The binder covers a surface of an archaeal YopX domain-containing protein made mostly of strands and loops, where exposed aromatic side chains lie alongside acidic patches. It is a 118-residue nanobody that makes contact through its three complementarity-determining regions (CDRs) and part of its framework. All structures and binding outcomes here are computed from modelled interfaces, not measured.

Target sequence: MNKLKFRAHIKHLDLTWYVDRINFDTQEVVFIYQTYFTQGGEYIFKFGEVEIMQFIGLKDKDDIEIYEGDIIRTQIKIDGNDTFEIKYEESVGMFIGKPHKRDGEAFMFSMMKAGLPRPKNIQIEIIGDIYSQD

Starting binder: QVQLVEYGGGSVQAGGYLRLSCVASGSSIFGYIMGWYRQAPGKERELVASITSYGVADYADSVKGRFTISRDNAKNTVYLQMNSLKPEDTAVYYCAAAKERYFDFAYWGQGTQVTVSS

Modelled complex:
């Protein structure tokens, strides 16, 4: 239940924010966008207006929640890469890190738990997402 | 953990301008809401500006139209451009960070003094 969290990119505004709720009957995403000084209002967009990104159930080294579309940096290189885009990989039914800069081996979160020979304190860090990278 | 250091404080005459910088290390500032607080002698620390990872800024009424917060995630740096300075802007200015989504500022710099003389 606490793992059902979403972020969405609103295409025509070039803005990404956290989803308050999803209405599947109306195919709408609802945001409560607020600032520190101003209580926010509800903003409603159709599914076709947004790209929805799921929380993957994991956090980075600073306890920041990792979402689909995030760009992460790993502590060590994997096949020469240390930056990866978080994507859902249908063939294995899980979120993985696809190399961000150049082709190579994917970062698999199972590598941290499956008893593979890895450094004990591997850290991952969110450094951006696919909508904020230049 | 993210560590923050402020630069650019100083003394200026009323009507002048200053630009503060906050350089972060230890972590990327992406995923953090960044803010500038100030504290005048004998007063409580107050937020004057905040900015989200995606560049959405917000300001206290007392500085609206005069101050501009910005961020450069590639340089891991946050700025506060302070124009039309008034003596009541005299304070120690602190850079602060909160995890994105929550305005719970938990990481702080040591502060930089800004003094505005009439």
């Amino acid at each position: 239940m606490n793992k059902l969290k979403f972020r969405a990119h609103i295409k025509h505004l070039d803005l990404t924010w956290y989803v308050d709720r999803i209405n599947f009957d109306t195919q709408e995403v609802v945001f409560i966008y607020q600032t520190y000084f101003t209580q926010g209002g509800e903003y409603i967009f159709k599914f076709g207006e947004v790209e929805i990104m799921q929380f993957i159930g994991l956090k980075d080294k600073d306890d920041i929640e990792i979402y689909e579309g995030d760009i992460i940096r790993t502590q060590i290189k994997i096949d020469g890469n240390d930056t990866f885009e978080i994507k859902y990989e249908e063939s294995v039914g899980m979120f993985i890190g696809k190399p961000h800069k150049r082709d190579g081996e994917a970062f698999m979160f199972s590598m941290m738990k499956a008893g593979l020979p890895r450094p004990k304190n591997i850290q991952i860090e969110i450094i951006g997402d696919i909508y904020s990278q230049d | 953990q993210v560590q923050l250091v402020e630069y650019g404080g100083g003394s200026v005459q009323a009507g002048g301008y200053l630009r503060l910088s906050c350089v972060a290390s230890g972590s990327s500032i992406f995923g953090y809401i960044m803010g500038w607080y100030r504290q005048a002698p004998g007063k409580e620390r107050e937020l004057v500006a905040s900015i989200t990872s995606y560049g959405v800024a917000d300001y206290a009424d007392s500085v609206k139209g005069r101050f501009t917060i910005s961020r450069d995630n590639a340089k891991n740096t946050v700025y506060l451009q302070m124009n039309s300075l008034k003596p009541e802007d005299t304070a120690v200015y602190y850079c602060a960070a909160a995890k994105e989504r929550y305005f719970d500022f938990a990481y702080w710099g040591q502060g930089t003094q800004v003094t505005v003389s009439s």

Numbering is sequential along each chain rather than by an antibody scheme, and residues belong to the binder unless assigned to the target. Each design is built on, and compared with, the best one so far, called the parent.

## Design 1

Engineered into the parent, p.Phe30Leu and p.Ser50Leu greatly loosen predicted binding. Phe30 in CDR1 lies against target Ile126 to Asp129 and Ser132, whereas Ser50 only grazes target Tyr36. The variant has no reliable pose. Either losing the broad ring or crowding position 50 could be responsible.

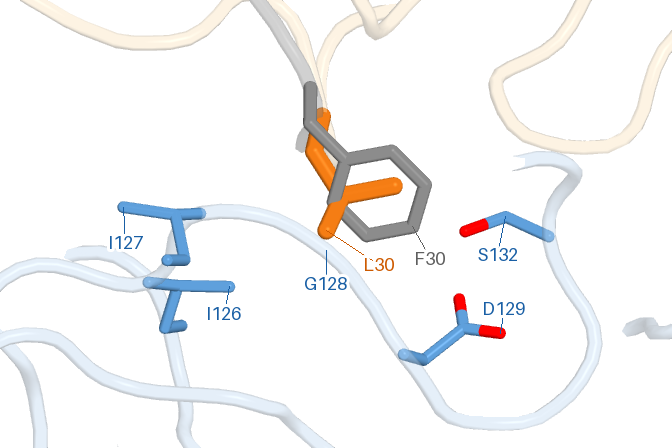
The p.Phe30Leu site near target Ile126 to Asp129 and Ser132, with the old side chain gray, the new one orange and target residues blue. In every panel, a dashed line is a polar contact in that particular model; only those that persist from model to model count as bonds in the text.

## Design 2

Here p.Val56Leu and p.Asp58Tyr sharply lower predicted binding. In the parent's CDR2, Val56 touches target Tyr33, and Asp58 hydrogen-bonds to target Thr35 and the Phe37 backbone. No dependable complex emerges; the larger side chains may disrupt this fit.

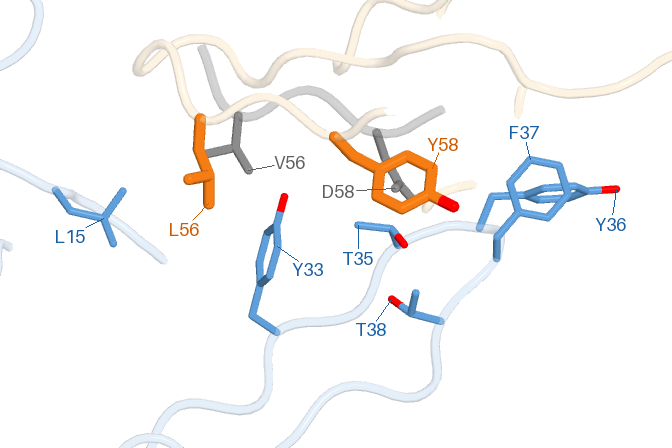
Replacements p.Val56Leu and p.Asp58Tyr with target Tyr33, Thr35 and Phe37.

## Design 3

Benchmarked against the parent, the variant with p.Gly26Ala and p.Asp58Ile ranks far lower for predicted binding. Its placement is uncertain. Alanine could in principle keep the Gly26 backbone hydrogen bond to target Lys61, but an isoleucine side chain cannot reproduce the polar bonds of Asp58, making that replacement the likelier cause.

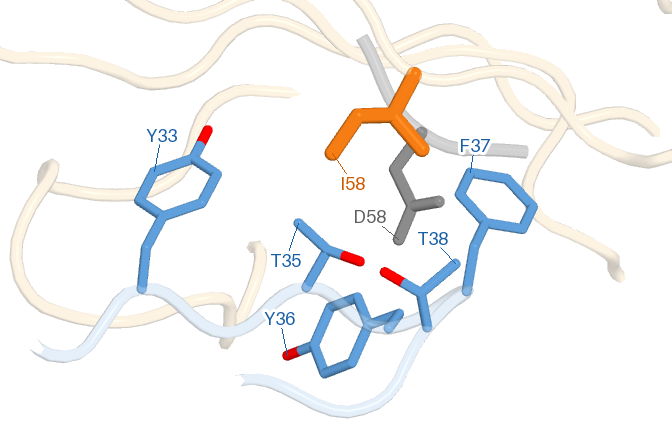
Replacement p.Asp58Ile beside target Thr35, Phe37 and Thr38.

## Design 4

Where p.Phe103Gln and p.Ala106Asp are made, predicted affinity climbs. Phe103 in CDR3 rests against target Thr35 and Tyr36; Gln103 instead hydrogen-bonds through its backbone to target Tyr36, which also gains packing from binder Ile33, Ser50 and Phe105. Position 106 has no lasting contact before or after. Closer packing around the tyrosine may explain the gain, though neither replacement is isolated. Both are carried forward.

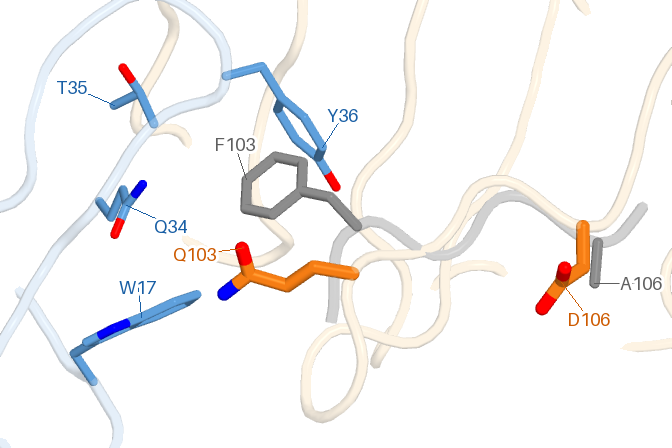
Replacements p.Phe103Gln and p.Ala106Asp with target Trp17, Thr35 and Tyr36.

## Design 5

The binder bearing p.Phe30Asn and p.Gln103Asp is predicted to stick far worse than the parent. It cannot be placed reliably. Asparagine probably substitutes poorly for the ring covering target Ile126 to Asp129, and a new charge near target Tyr36 may add to the cost.

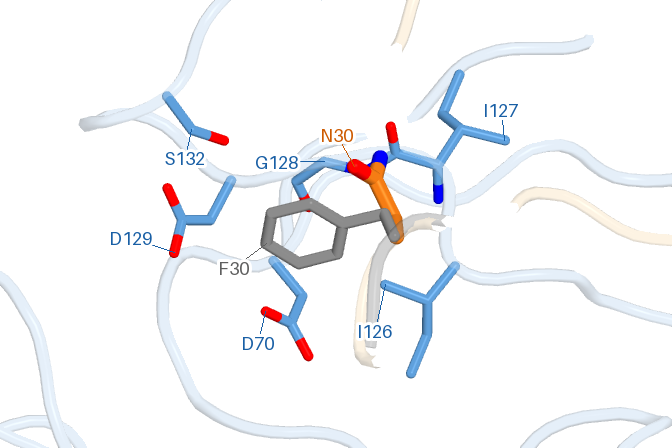
Replacement p.Phe30Asn, laid onto the parent's pose, near target Ile126 to Asp129.

## Design 6

Predicted binding after p.Arg101Glu is far worse than that of the parent. Arg101 in CDR3 leans on target Tyr18 and forms a salt bridge with target Glu65, despite lying near target Lys5. Glu101 loses these contacts and presses its own negative charge against target Glu65, suggesting repulsion.

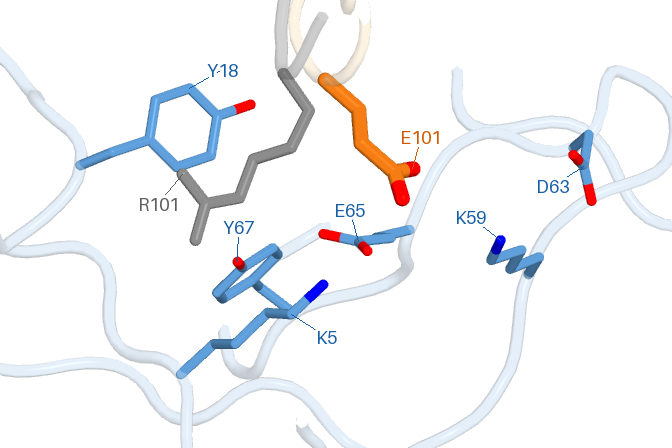
Replacement p.Arg101Glu among target Lys5, Tyr18 and Glu65.

## Design 7

Engineered into the parent, p.Gln103Trp loosens predicted binding. Trp103 trades the backbone hydrogen bond to target Tyr36 for packing against target Trp17 and Thr35. Although Asp58 gains a hydrogen bond to target Thr38, binder Ile33, Ser50 and Phe105 all release target Tyr36, which may outweigh the additions.

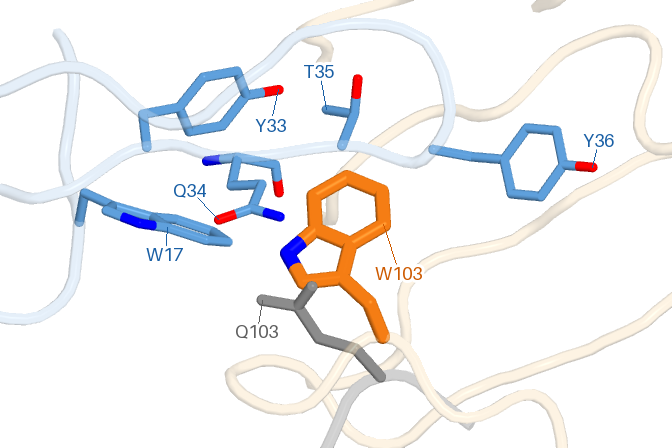
Replacement p.Gln103Trp near target Trp17, Thr35 and Tyr36.

## Design 8

Here p.Tyr59Trp and p.Glu100Asp lower predicted binding. Either ring at position 59 merely brushes target Phe37. Glu100 in CDR3 touches target Trp17 and hydrogen-bonds to target Tyr18; Asp100 touches both but lacks the bond, perhaps because it is one methylene shorter.

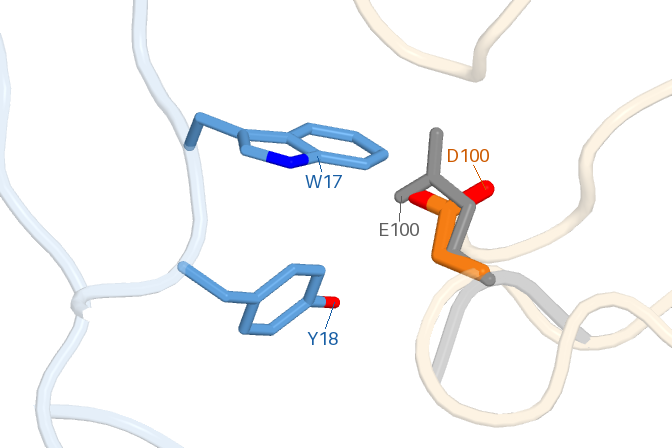
Replacement p.Glu100Asp beside target Trp17 and Tyr18.

## Design 9

Benchmarked against the parent, the variant with p.Gly26Asp and p.Tyr59Phe ranks about equally for predicted binding. Position 26 keeps its backbone hydrogen bond to target Lys61, and position 59 still only skims target Phe37. Neither side chain appears important to the interface, and the parent is retained.

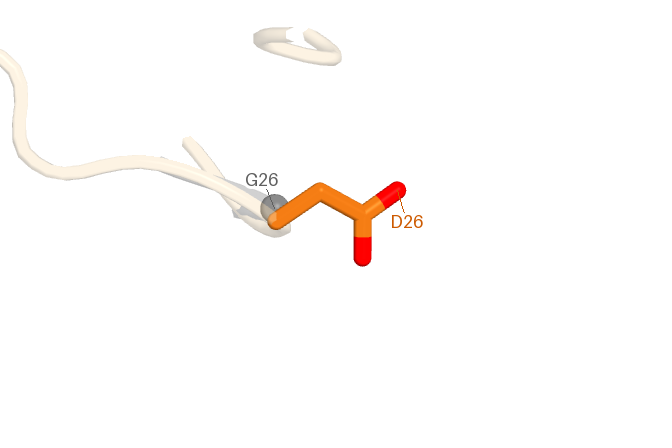
Replacement p.Gly26Asp, with no target residue close enough to draw.

## Design 10

Where p.Thr52Pro is made, predicted affinity is roughly preserved. Proline gives up the contact between Thr52 in CDR2 and target Trp17. Elsewhere, Ser28 leaves target Ile127 and Arg101 loses its salt bridge, while Tyr54 reaches target Tyr18 and Asp58 hydrogen-bonds to target Thr38. These shifts may cancel. The parent stays unchanged.

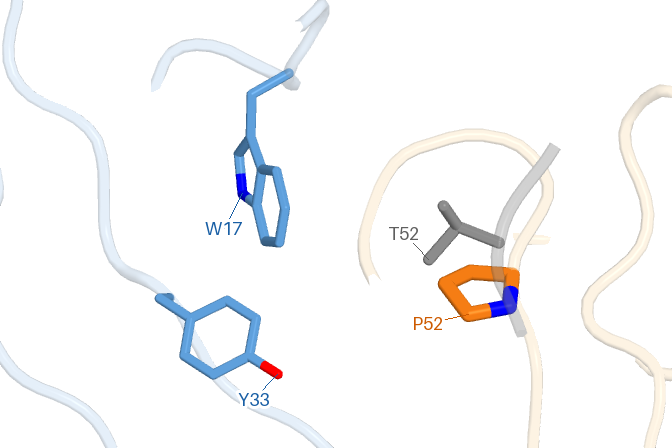
Replacement p.Thr52Pro near target Trp17 and Tyr33.

## Design 11

The binder bearing p.Phe30Val is expected to stick far worse than the parent. No trustworthy pose remains, and this single replacement isolates position 30. Hydrophobicity alone seems insufficient: small, branched valine probably cannot span target Ile126 to Asp129 as a flat ring does.

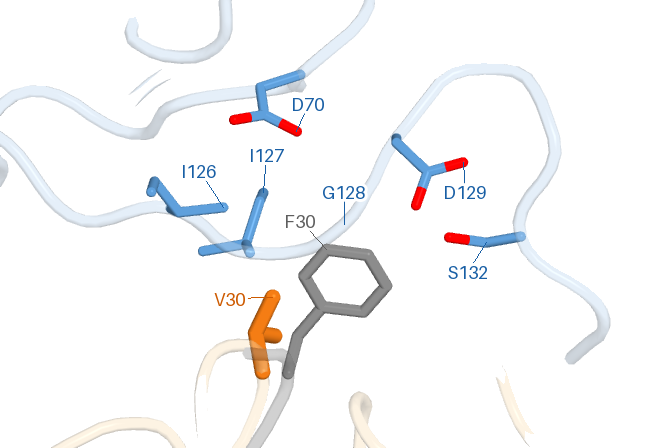
Replacement p.Phe30Val near target Ile126 to Asp129.

## Design 12

Modelled binding after p.Ala98Phe and p.Glu100Thr is far worse than that of the parent. Ala98 sits at the fringe of target Tyr36, where phenylalanine may not fit, and threonine may fall short of the hydrogen bond from Glu100 to target Tyr18. Without a credible pose, both explanations are tentative.

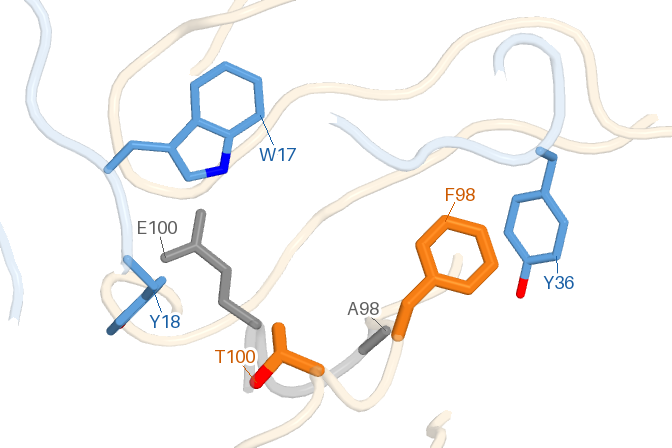
Replacements p.Ala98Phe and p.Glu100Thr with target Trp17, Tyr18 and Tyr36.

## Design 13

Engineered into the parent, p.Ser27Asp and p.Gly31Arg greatly loosen predicted binding. In the parent's CDR1, Ser27 hydrogen-bonds to target Lys61 and Asp62, and Gly31 scarcely meets target Ile64. The variant's contacts are unresolved. Asp27 might repel target Asp62, but this pairing cannot separate that effect from the added bulk of arginine.

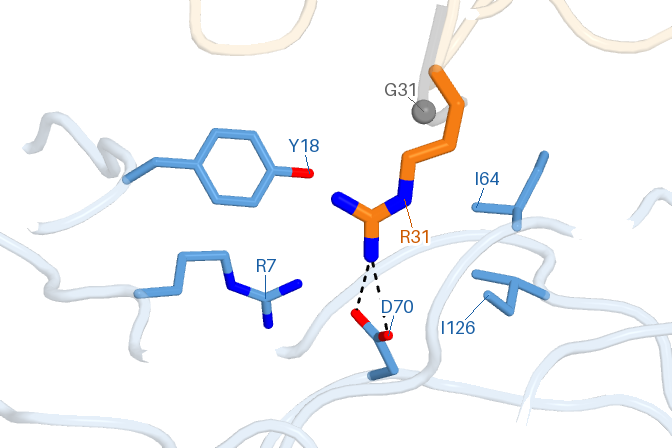
Replacement p.Gly31Arg near target Arg7, Ile64 and Asp70.

## Design 14

Here p.Gly31Arg and p.Gln103Trp raise predicted binding. Where glycine offers almost no contact, Arg31 forms a salt bridge with target Asp70, hydrogen-bonds to the target Glu65 backbone and lies against target Ile64, Ile126 and the like-charged Arg7. Trp103 exchanges a backbone hydrogen bond for packing against target Thr35 and Tyr36. Tyr54 gains contacts with target Leu15 and Thr16, while binder Ile33, Ser50 and Thr52 lose packing.

Because p.Gln103Trp alone is unfavorable in the same parent, the gain points to Arg31, and the loss in design 13 probably reflects Asp27. Both p.Gly31Arg and p.Gln103Trp are carried forward.

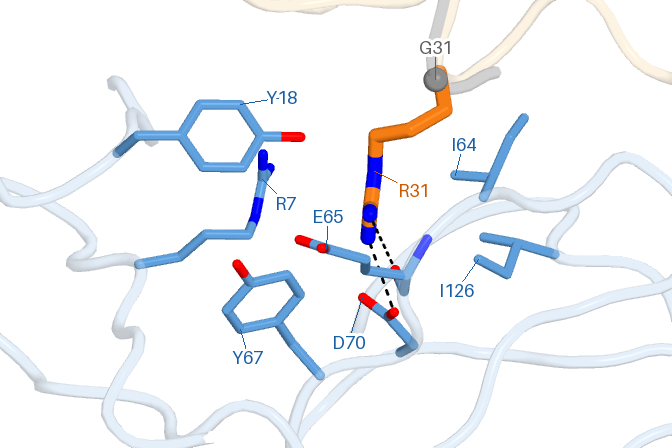
Replacement p.Gly31Arg among target Arg7, Ile64, Glu65, Asp70 and Ile126.

## Design 15

Benchmarked against the parent, the p.Lys99Tyr variant ranks far lower for predicted binding. This CDR3 position still touches target Ile64, but its hydrogen bond moves from the target Asp62 backbone to target Tyr18. Tyr54 also loses its hydrogen bonds to target Thr16 and Asp129. Lysine may better suit the acidic loop and so steady the wider interface.

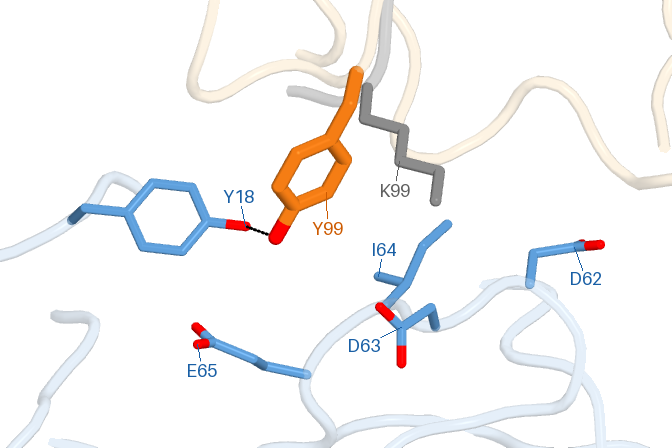
Replacement p.Lys99Tyr beside target Tyr18 and Asp62 to Glu65.

## Design 16

Where p.Thr52Ile is made, predicted affinity climbs. In this parent Thr52 hardly reaches target Tyr33, whereas Ile52 nestles against target Trp17 and Tyr33, suggesting that a larger nonpolar side chain better fits these rings. Arg31 gains a salt bridge with target Asp129 and loses its bond to the target Glu65 backbone. The replacement is kept.

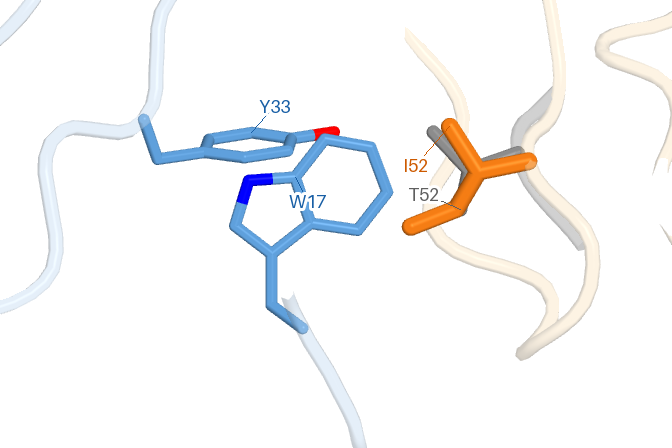
Replacement p.Thr52Ile with target Trp17 and Tyr33.

## Final design and target preferences

Design 16 is the best overall, differing from the start by p.Gly31Arg, p.Thr52Ile, p.Phe103Trp and p.Ala106Asp. Its predicted binding is far better than that of the starting binder, and its interface is modelled with confidence.

Final sequence: QVQLVEYGGGSVQAGGYLRLSCVASGSSIFRYIMGWYRQAPGKERELVASIISYGVADYADSVKGRFTISRDNAKNTVYLQMNSLKPEDTAVYYCAAAKERYWDFDYWGQGTQVTVSS

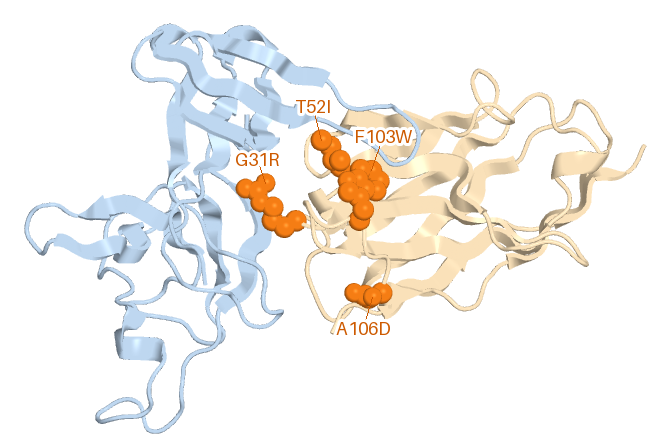
The final complex, with the target pale blue, the binder pale orange and side chains that differ from the start as orange spheres.

In CDR1, the predictions favor phenylalanine at position 30 over the strand around target Gly128, and arginine at 31 reaching target Asp70 and Asp129. In CDR2, they favor nonpolar isoleucine at 52 against target Trp17 and Tyr33. Asp58 appears worth keeping for its hydrogen bonds, although it is only replaced in pairs, and Tyr54 makes extensive contacts but is never varied.

In CDR3, they favor positive side chains at 99 and 101 near the target's acidic loop, and probably the reach of glutamate at 100. Position 103 depends on context: tryptophan is present in the final design but is less favorable than glutamine when compared directly. Positions 26 and 59 tolerate some change. The predictions argue most clearly against shrinking Phe30, placing tyrosine at 99 or reversing the charge at 101, and more tentatively against an acid at 27 or added bulk at 98.